Scientist: How does an antibody grip a surface crowded with carboxylates, which are costly to strip of water, and dotted with nonpolar side chains? That is the problem at this site on a DUF1902 domain-containing protein from Alphaproteobacteria.

The target is: MKRDSITVQAIWDDEAHVWVASSTDIDGLAVEAETVEQLRIKVVDAISDLIELNGLAFDAREISVHILADHMAKVPNPSF

The starting Fv is: VH: QVQLVQSGAEVKKPGASVKVSCKASGYTYKSIEINWVRQAPGQGLEWIGWILFFDGSTKYNEKFKGRVTMTRDTSISTAYMELSRLRSDDTAVYYCATLRAYVGGDLLYWGQGTLVTVSS VL: DIQMTQSPSSLSASVGDRVTITCKASQNVRNNLAWFQQKPGKAPKALIYSVSNLQSGVPSRFSGSGSGTDFTLTISSLQPEDFATYYCQQFRGLRVTFGQGTKLEIK

Colleague: All structures and outcomes here are computed rather than measured, so real binding may differ. Numbering is sequential along each chain. Binder residues carry VH or VL, and all others are the target's. The baseline is the best design so far.

Scientist: Suppose VH p.Lys59Thr / VL p.Leu94Trp were present. The lysine forms a salt bridge with target Glu34, and the leucine rests against Val18, Glu32 and Ala33. Would this be a poorer binder?

Colleague: Yes, a far poorer one is predicted, with no reliable pose. Losing the charge pair or crowding in a bulky indole could each be responsible.

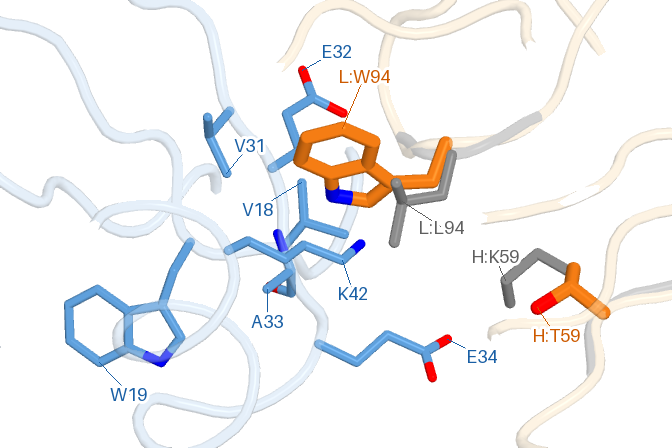
VH p.Lys59Thr / VL p.Leu94Trp is laid onto the earlier pose, with old side chains gray, new ones orange and target residues, including Val18, Glu32 and Glu34, blue. Each close-up shows one of several predicted models, with close polar atoms joined by dashes; the text counts only contacts that most of the models share.

Scientist: VH Asp55 hydrogen-bonds to Gln38, and VL Phe91 grazes Glu32. Does VH p.Asp55Tyr / VL p.Phe91Ser outperform the baseline?

Colleague: No, it is predicted to underperform badly. Its placement is uncertain, so contacts cannot tell us which replacement hurts.

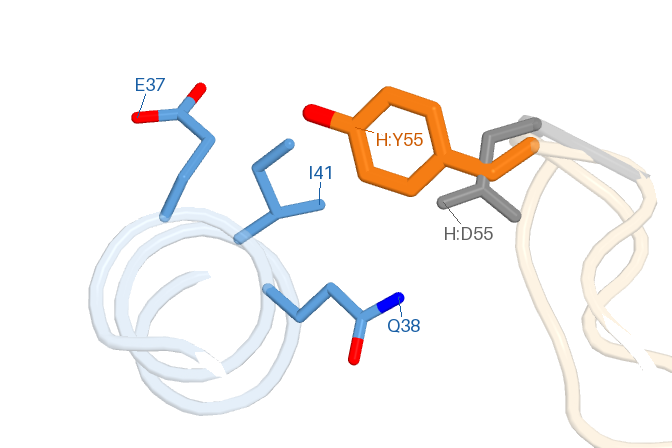
VH p.Asp55Tyr is laid onto the earlier pose beside target Glu37, Gln38 and Ile41.

Scientist: VH Leu52 lies against Gln38, while VH Ala101 skims Lys42, Asp45, Ala46 and Asp49. Is VH p.Leu52Glu / VH p.Ala101Ser an improvement?

Colleague: Yes, a predicted improvement, and it becomes the baseline. The glutamate only brushes Gln38, and the serine settles against Asp49. VL Arg30 gains Val20 and a salt bridge to Glu32, and VL Leu94 reaches Glu34, while VH Ser31 and VH Phe54 lose helix contacts. The grip may shift toward VL, though neither replacement can be credited alone.

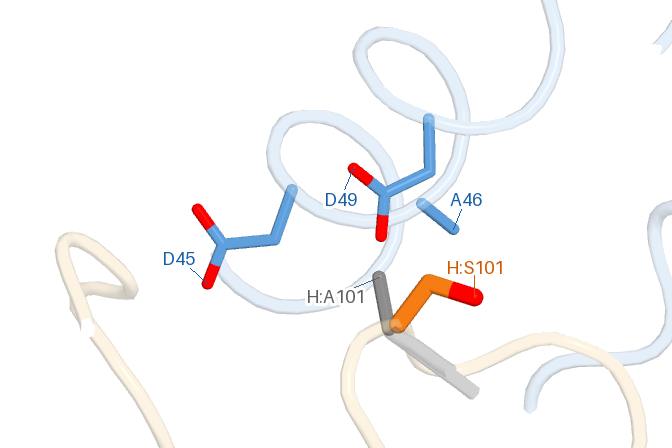
VH p.Ala101Ser is shown with target Asp45, Ala46 and Asp49.

Scientist: VL Asn32, in CDR-L1, hydrogen-bonds to Glu32. Would VL p.Asn32Phe disrupt binding?

Colleague: No, modelled binding looks undisturbed, and the baseline stays. The ring covers Val20, Ala30 and Glu32, and VL Asn31 bonds to the Leu29 backbone, but VL Arg30 loses its bridge to Glu32. Gains and losses plausibly cancel.

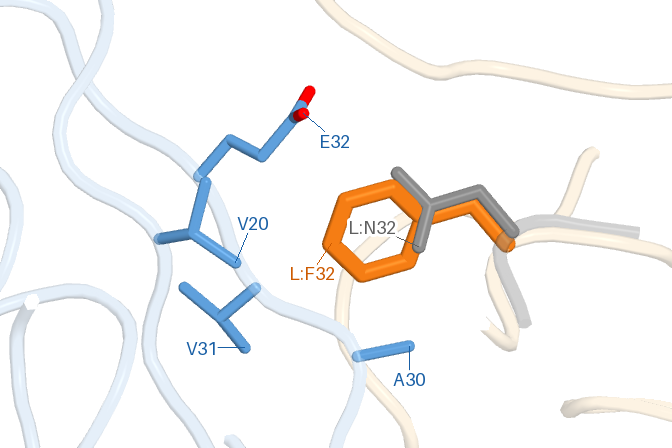
VL p.Asn32Phe appears with target Val20, Ala30, Val31 and Glu32.

Scientist: VH Glu33 pairs with Lys42, and VH Tyr102, in CDR-H3, contacts Val31 and Ala46. Following VH p.Glu33Arg / VH p.Tyr102Phe, how does the binder compare?

Colleague: It is expected to bind far worse, and no dependable pose emerges. Arginine facing lysine would turn attraction into repulsion, although the missing hydroxyl may also matter.

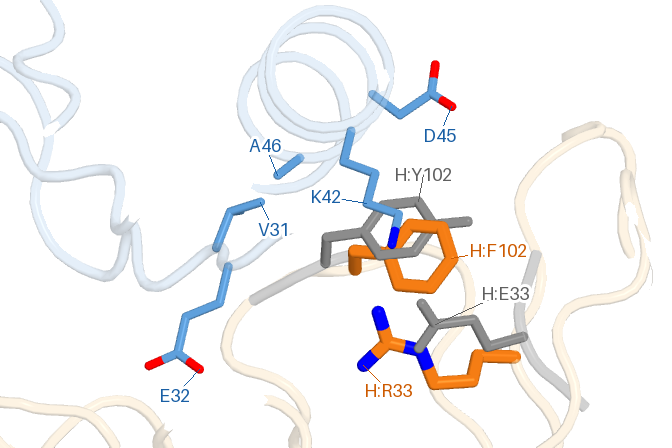
VH p.Glu33Arg / VH p.Tyr102Phe is drawn with target Val31, Lys42 and Ala46.

Scientist: VL Arg30 bridges Asp13 and Glu32 and leans on Val20, while VL Ser56 just reaches Leu53. Suppose VL p.Arg30Lys / VL p.Ser56Lys were present. Would binding be poorer?

Colleague: Yes, far poorer in the prediction. VL Lys30 only grazes Asp13, and VL Lys56 finds no stable partner. Positive charge alone apparently cannot reproduce the contacts of arginine's broad, flat end, but either replacement could cause the decline.

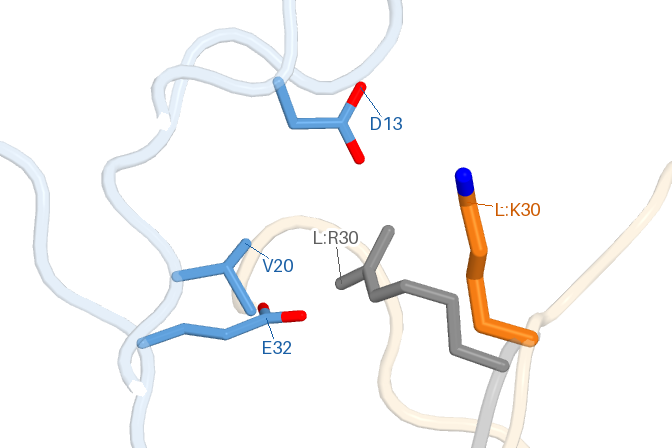
VL p.Arg30Lys is shown with target Asp13, Val20 and Glu32.

Scientist: VL Phe91, in CDR-L3, lightly touches Ala30 and Glu32. Does VL p.Phe91Asp outperform the baseline?

Colleague: No, it is predicted to underperform. The aspartate brushes Glu32, and VL Leu94 loses both its backbone hydrogen bond to Glu32 and its contact with Glu34. Repulsion between carboxylates may unsettle the loop.

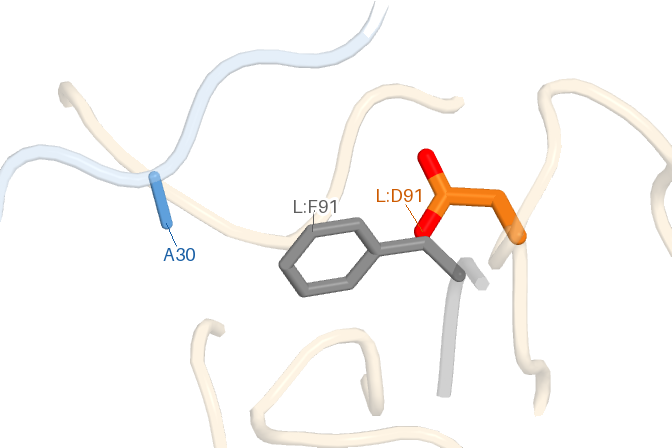
VL p.Phe91Asp appears with target Ala30.

Scientist: Framework residue VL Tyr49 sits against Leu50 and Leu53, and VL Phe91 still skims Ala30 and Glu32. Is VL p.Tyr49Gln / VL p.Phe91Tyr an improvement?

Colleague: No, it is a large predicted step backward, without a trustworthy pose. Glutamine probably covers the leucines poorly, though this trial cannot separate that from the added hydroxyl.

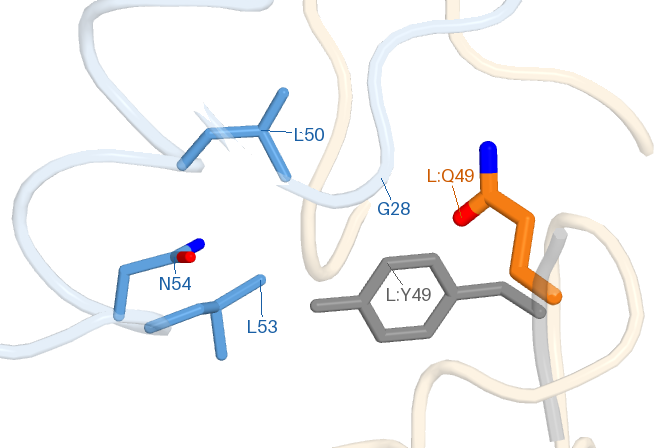
VL p.Tyr49Gln is laid onto the earlier pose near target Gly28, Leu50 and Leu53.

Scientist: Would VH p.Tyr102Lys, replacing the ring against Val31 and Ala46, disrupt binding?

Colleague: Yes, modelled binding is severely disrupted. Lysine keeps Val31 but loses Ala46. Even on an acidic target, this nonpolar patch seems a poor home for a positive charge.

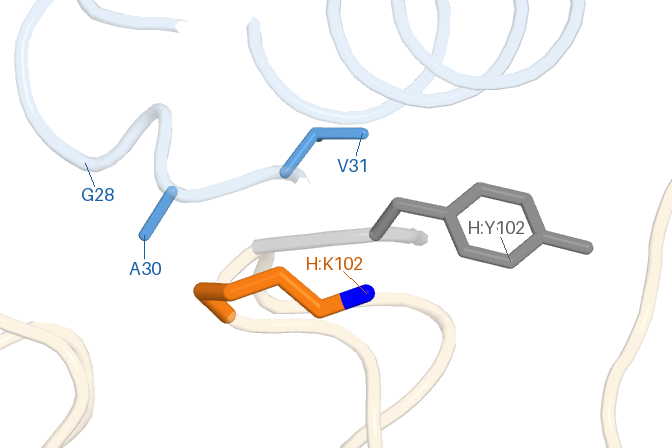
VH p.Tyr102Lys is shown near target Gly28, Ala30 and Val31, with the old binder laid onto the new pose.

Scientist: Next to that tyrosine, VH Ser101 contacts Asp49. Following VH p.Ser101Pro / VH p.Tyr102Asp, how does the binder compare?

Colleague: Its computed binding is far worse. Proline merely grazes Ala30, and aspartate retains only Val31. Charge may again be unwelcome here, or proline may constrain the loop badly.

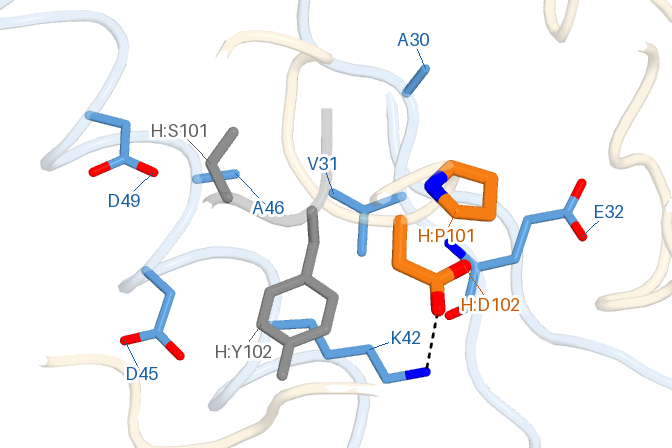
VH p.Ser101Pro / VH p.Tyr102Asp is drawn with target Ala30, Val31, Ala46 and Asp49.

Scientist: VL Gly93 and VL Leu94 both hydrogen-bond to Glu32 through their backbones, and the leucine touches Val18 and Glu32 through Glu34. Suppose VL p.Gly93Arg / VL p.Leu94Gly were present. Would this be a poorer binder?

Colleague: Yes, a much poorer one is expected, with no convincing placement. Moving the glycine may reshape the turn, and removing leucine sacrifices nonpolar surface.

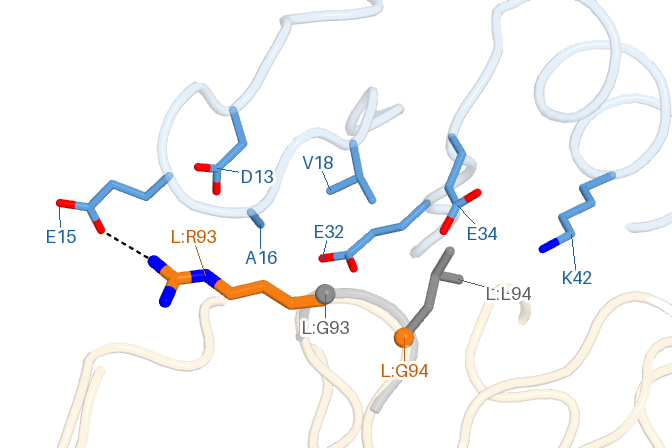
VL p.Gly93Arg / VL p.Leu94Gly appears with target Val18, Glu32 and Glu34.

Scientist: VL p.Arg30Tyr replaces the arginine that pairs with Asp13 and Glu32 and touches Val20. Does it outperform the baseline?

Colleague: Yes, it outperforms in the prediction and is carried forward. Tyrosine hydrogen-bonds to Asp13 and keeps Val20. A flat group that both packs and donates a hydrogen bond seems to matter more than charge, which also fits the lysine result.

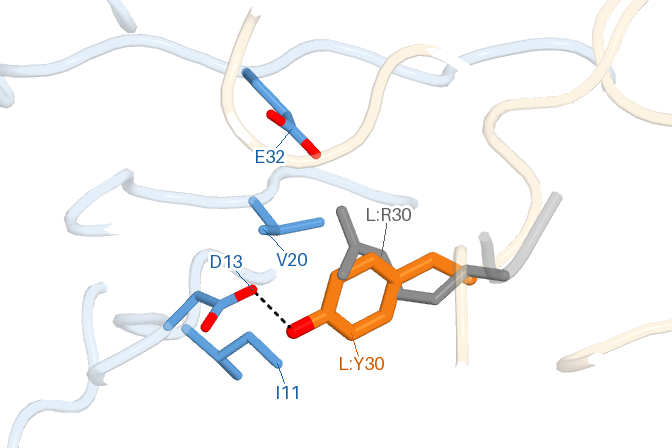
VL p.Arg30Tyr is shown with target Asp13, Val20 and Glu32.

Scientist: In this new baseline, VH Tyr102 has no consistent target contact. Is VH p.Tyr102His an improvement?

Colleague: No, it is predicted to be on par, so tyrosine stays. Histidine rests against Ala46. A largely neutral ring may be tolerated where charged side chains are not.

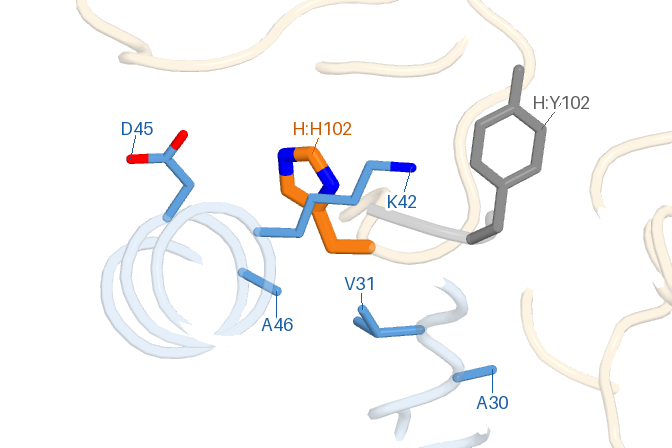
VH p.Tyr102His is shown near target Ala30, Val31 and Ala46, with the old binder laid onto the new pose.

Scientist: VL Ser50, in CDR-L2, nestles against Gly28 and hydrogen-bonds to its backbone. Would VL p.Ser50Ile disrupt binding?

Colleague: Yes, predicted binding suffers greatly. Isoleucine contacts Ala30 instead, VL Tyr49 loses Gly28 and Leu50, and VL Asn53 loses its hydrogen bond to Asp27. A branched side chain without a hydroxyl probably pries this close fit apart.

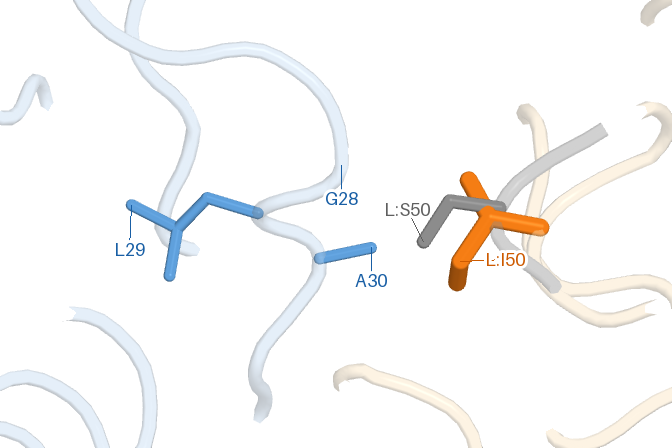
VL p.Ser50Ile appears with target Gly28, Leu29 and Ala30.

Scientist: The backbones of VH Lys30 and VL Gly93 hydrogen-bond to Asp45 and Glu32, respectively. Following VH p.Lys30Pro / VL p.Gly93Met, how does the binder compare?

Colleague: It is expected to bind far worse. Proline loses contact, while methionine keeps the backbone bond and adds Ala16. VH Ser101 and VH Val103 gain helix contacts, but three polar links go: VH Glu33 to Lys42, VL Tyr30 to Asp13 and VL Arg92 to Glu15. Either replacement might shift how the Fv sits.

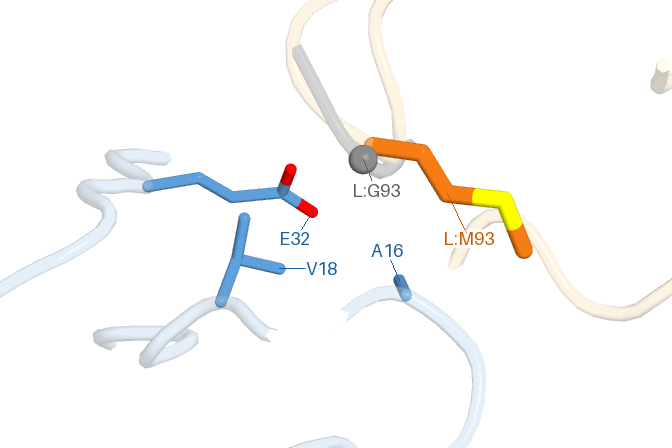
VL p.Gly93Met is drawn with target Ala16, Val18 and Glu32.

Scientist: VH Phe54 now lacks a stable contact, and VL Asn32 still bonds to Glu32. Suppose VH p.Phe54Tyr / VL p.Asn32Phe were present. Would this be a poorer binder?

Colleague: No, a better one is predicted, and both replacements join the baseline. VL Phe32 spreads over Val20, Ala30, Val31 and Glu32, while VH Tyr54 finds no lasting partner. VL Asn31 bonds to the Leu29 backbone and VL Arg92 gains Ala16, although VL Tyr49 loses Gly28 and VH Arg100 nears the like-charged Lys42. The phenylalanine, neutral earlier, may help now because VL Tyr30 has no salt bridge to forfeit, but VH Tyr54 could also contribute.

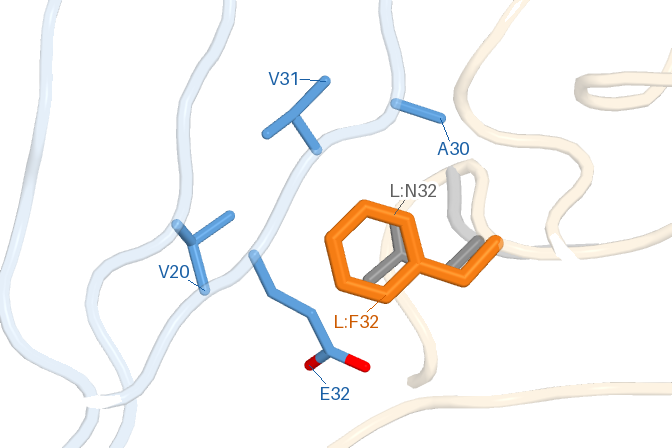
VL p.Asn32Phe is shown with target Val20, Ala30, Val31 and Glu32.

Scientist: VH Gly104 brushes Leu50 and Leu53, and VL Asn31 holds that bond to Leu29. Does VH p.Gly104Thr / VL p.Asn31Thr outperform the baseline?

Colleague: No, its computed binding falls far short. VH Thr104 has no regular contact, and VL Thr31 only skims Leu29 and Ala30. VL Tyr30 loses Asp13 and Val20, even as VH Lys30 gains Ile41 and VH Arg100 leaves Lys42. Branching next to the backbone may distort either loop.

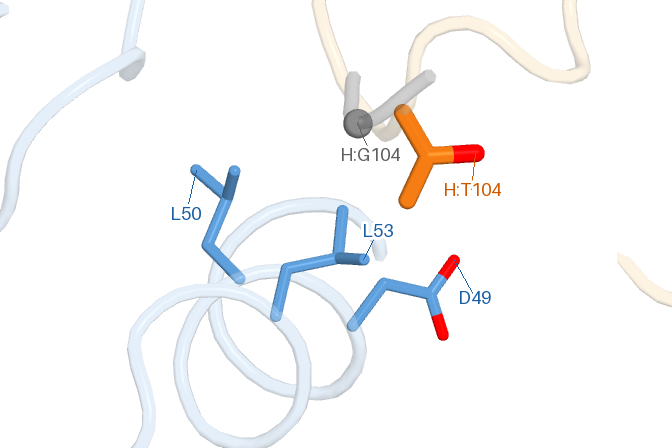
VH p.Gly104Thr appears with target Asp49, Leu50 and Leu53.

Scientist: Which design is best overall?

Colleague: The one carrying VH p.Leu52Glu / VH p.Phe54Tyr / VH p.Ala101Ser / VL p.Arg30Tyr / VL p.Asn32Phe. It is predicted to bind far better than the start, with a confidently modelled interface.

Its sequence is: VH: QVQLVQSGAEVKKPGASVKVSCKASGYTYKSIEINWVRQAPGQGLEWIGWIEFYDGSTKYNEKFKGRVTMTRDTSISTAYMELSRLRSDDTAVYYCATLRSYVGGDLLYWGQGTLVTVSS VL: DIQMTQSPSSLSASVGDRVTITCKASQNVYNFLAWFQQKPGKAPKALIYSVSNLQSGVPSRFSGSGSGTDFTLTISSLQPEDFATYYCQQFRGLRVTFGQGTKLEIK

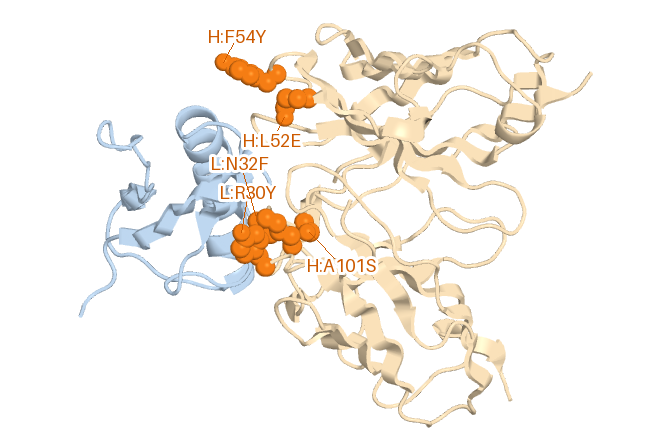
The final complex shows the target pale blue and the binder pale orange, with side chains that differ from the start as orange spheres.

Scientist: So what does this target want from a binder?

Colleague: The predictions favor an interface carried mostly by VL. In CDR-L1, that means aromatic side chains: VL Tyr30 bonding to Asp13 and VL Phe32 covering the patch around Val20, with VL Asn31 between them holding the Leu29 backbone. They favor small, polar VL Ser50 against Gly28, flanked by VL Tyr49 on Leu50 and VL Asn53 at Asp27. In CDR-L3, they keep VL Phe91 and VL Leu94 for packing, VL Gly93 with its backbone bond to Glu32, and VL Arg92 for Asp13 and Glu15.

On VH, the favored design pairs VH Lys59 with Glu34, sets VH Tyr29 and VH Val103 against the helix, and keeps a neutral ring at VH position 102. The predictions argue against charge there, an acid at VL position 91 and nonpolar bulk at VL position 50. Less certainly, since those replacements come in pairs, they discourage reversing the charge of VH Glu33, adding loop prolines and replacing the glycines that face the target.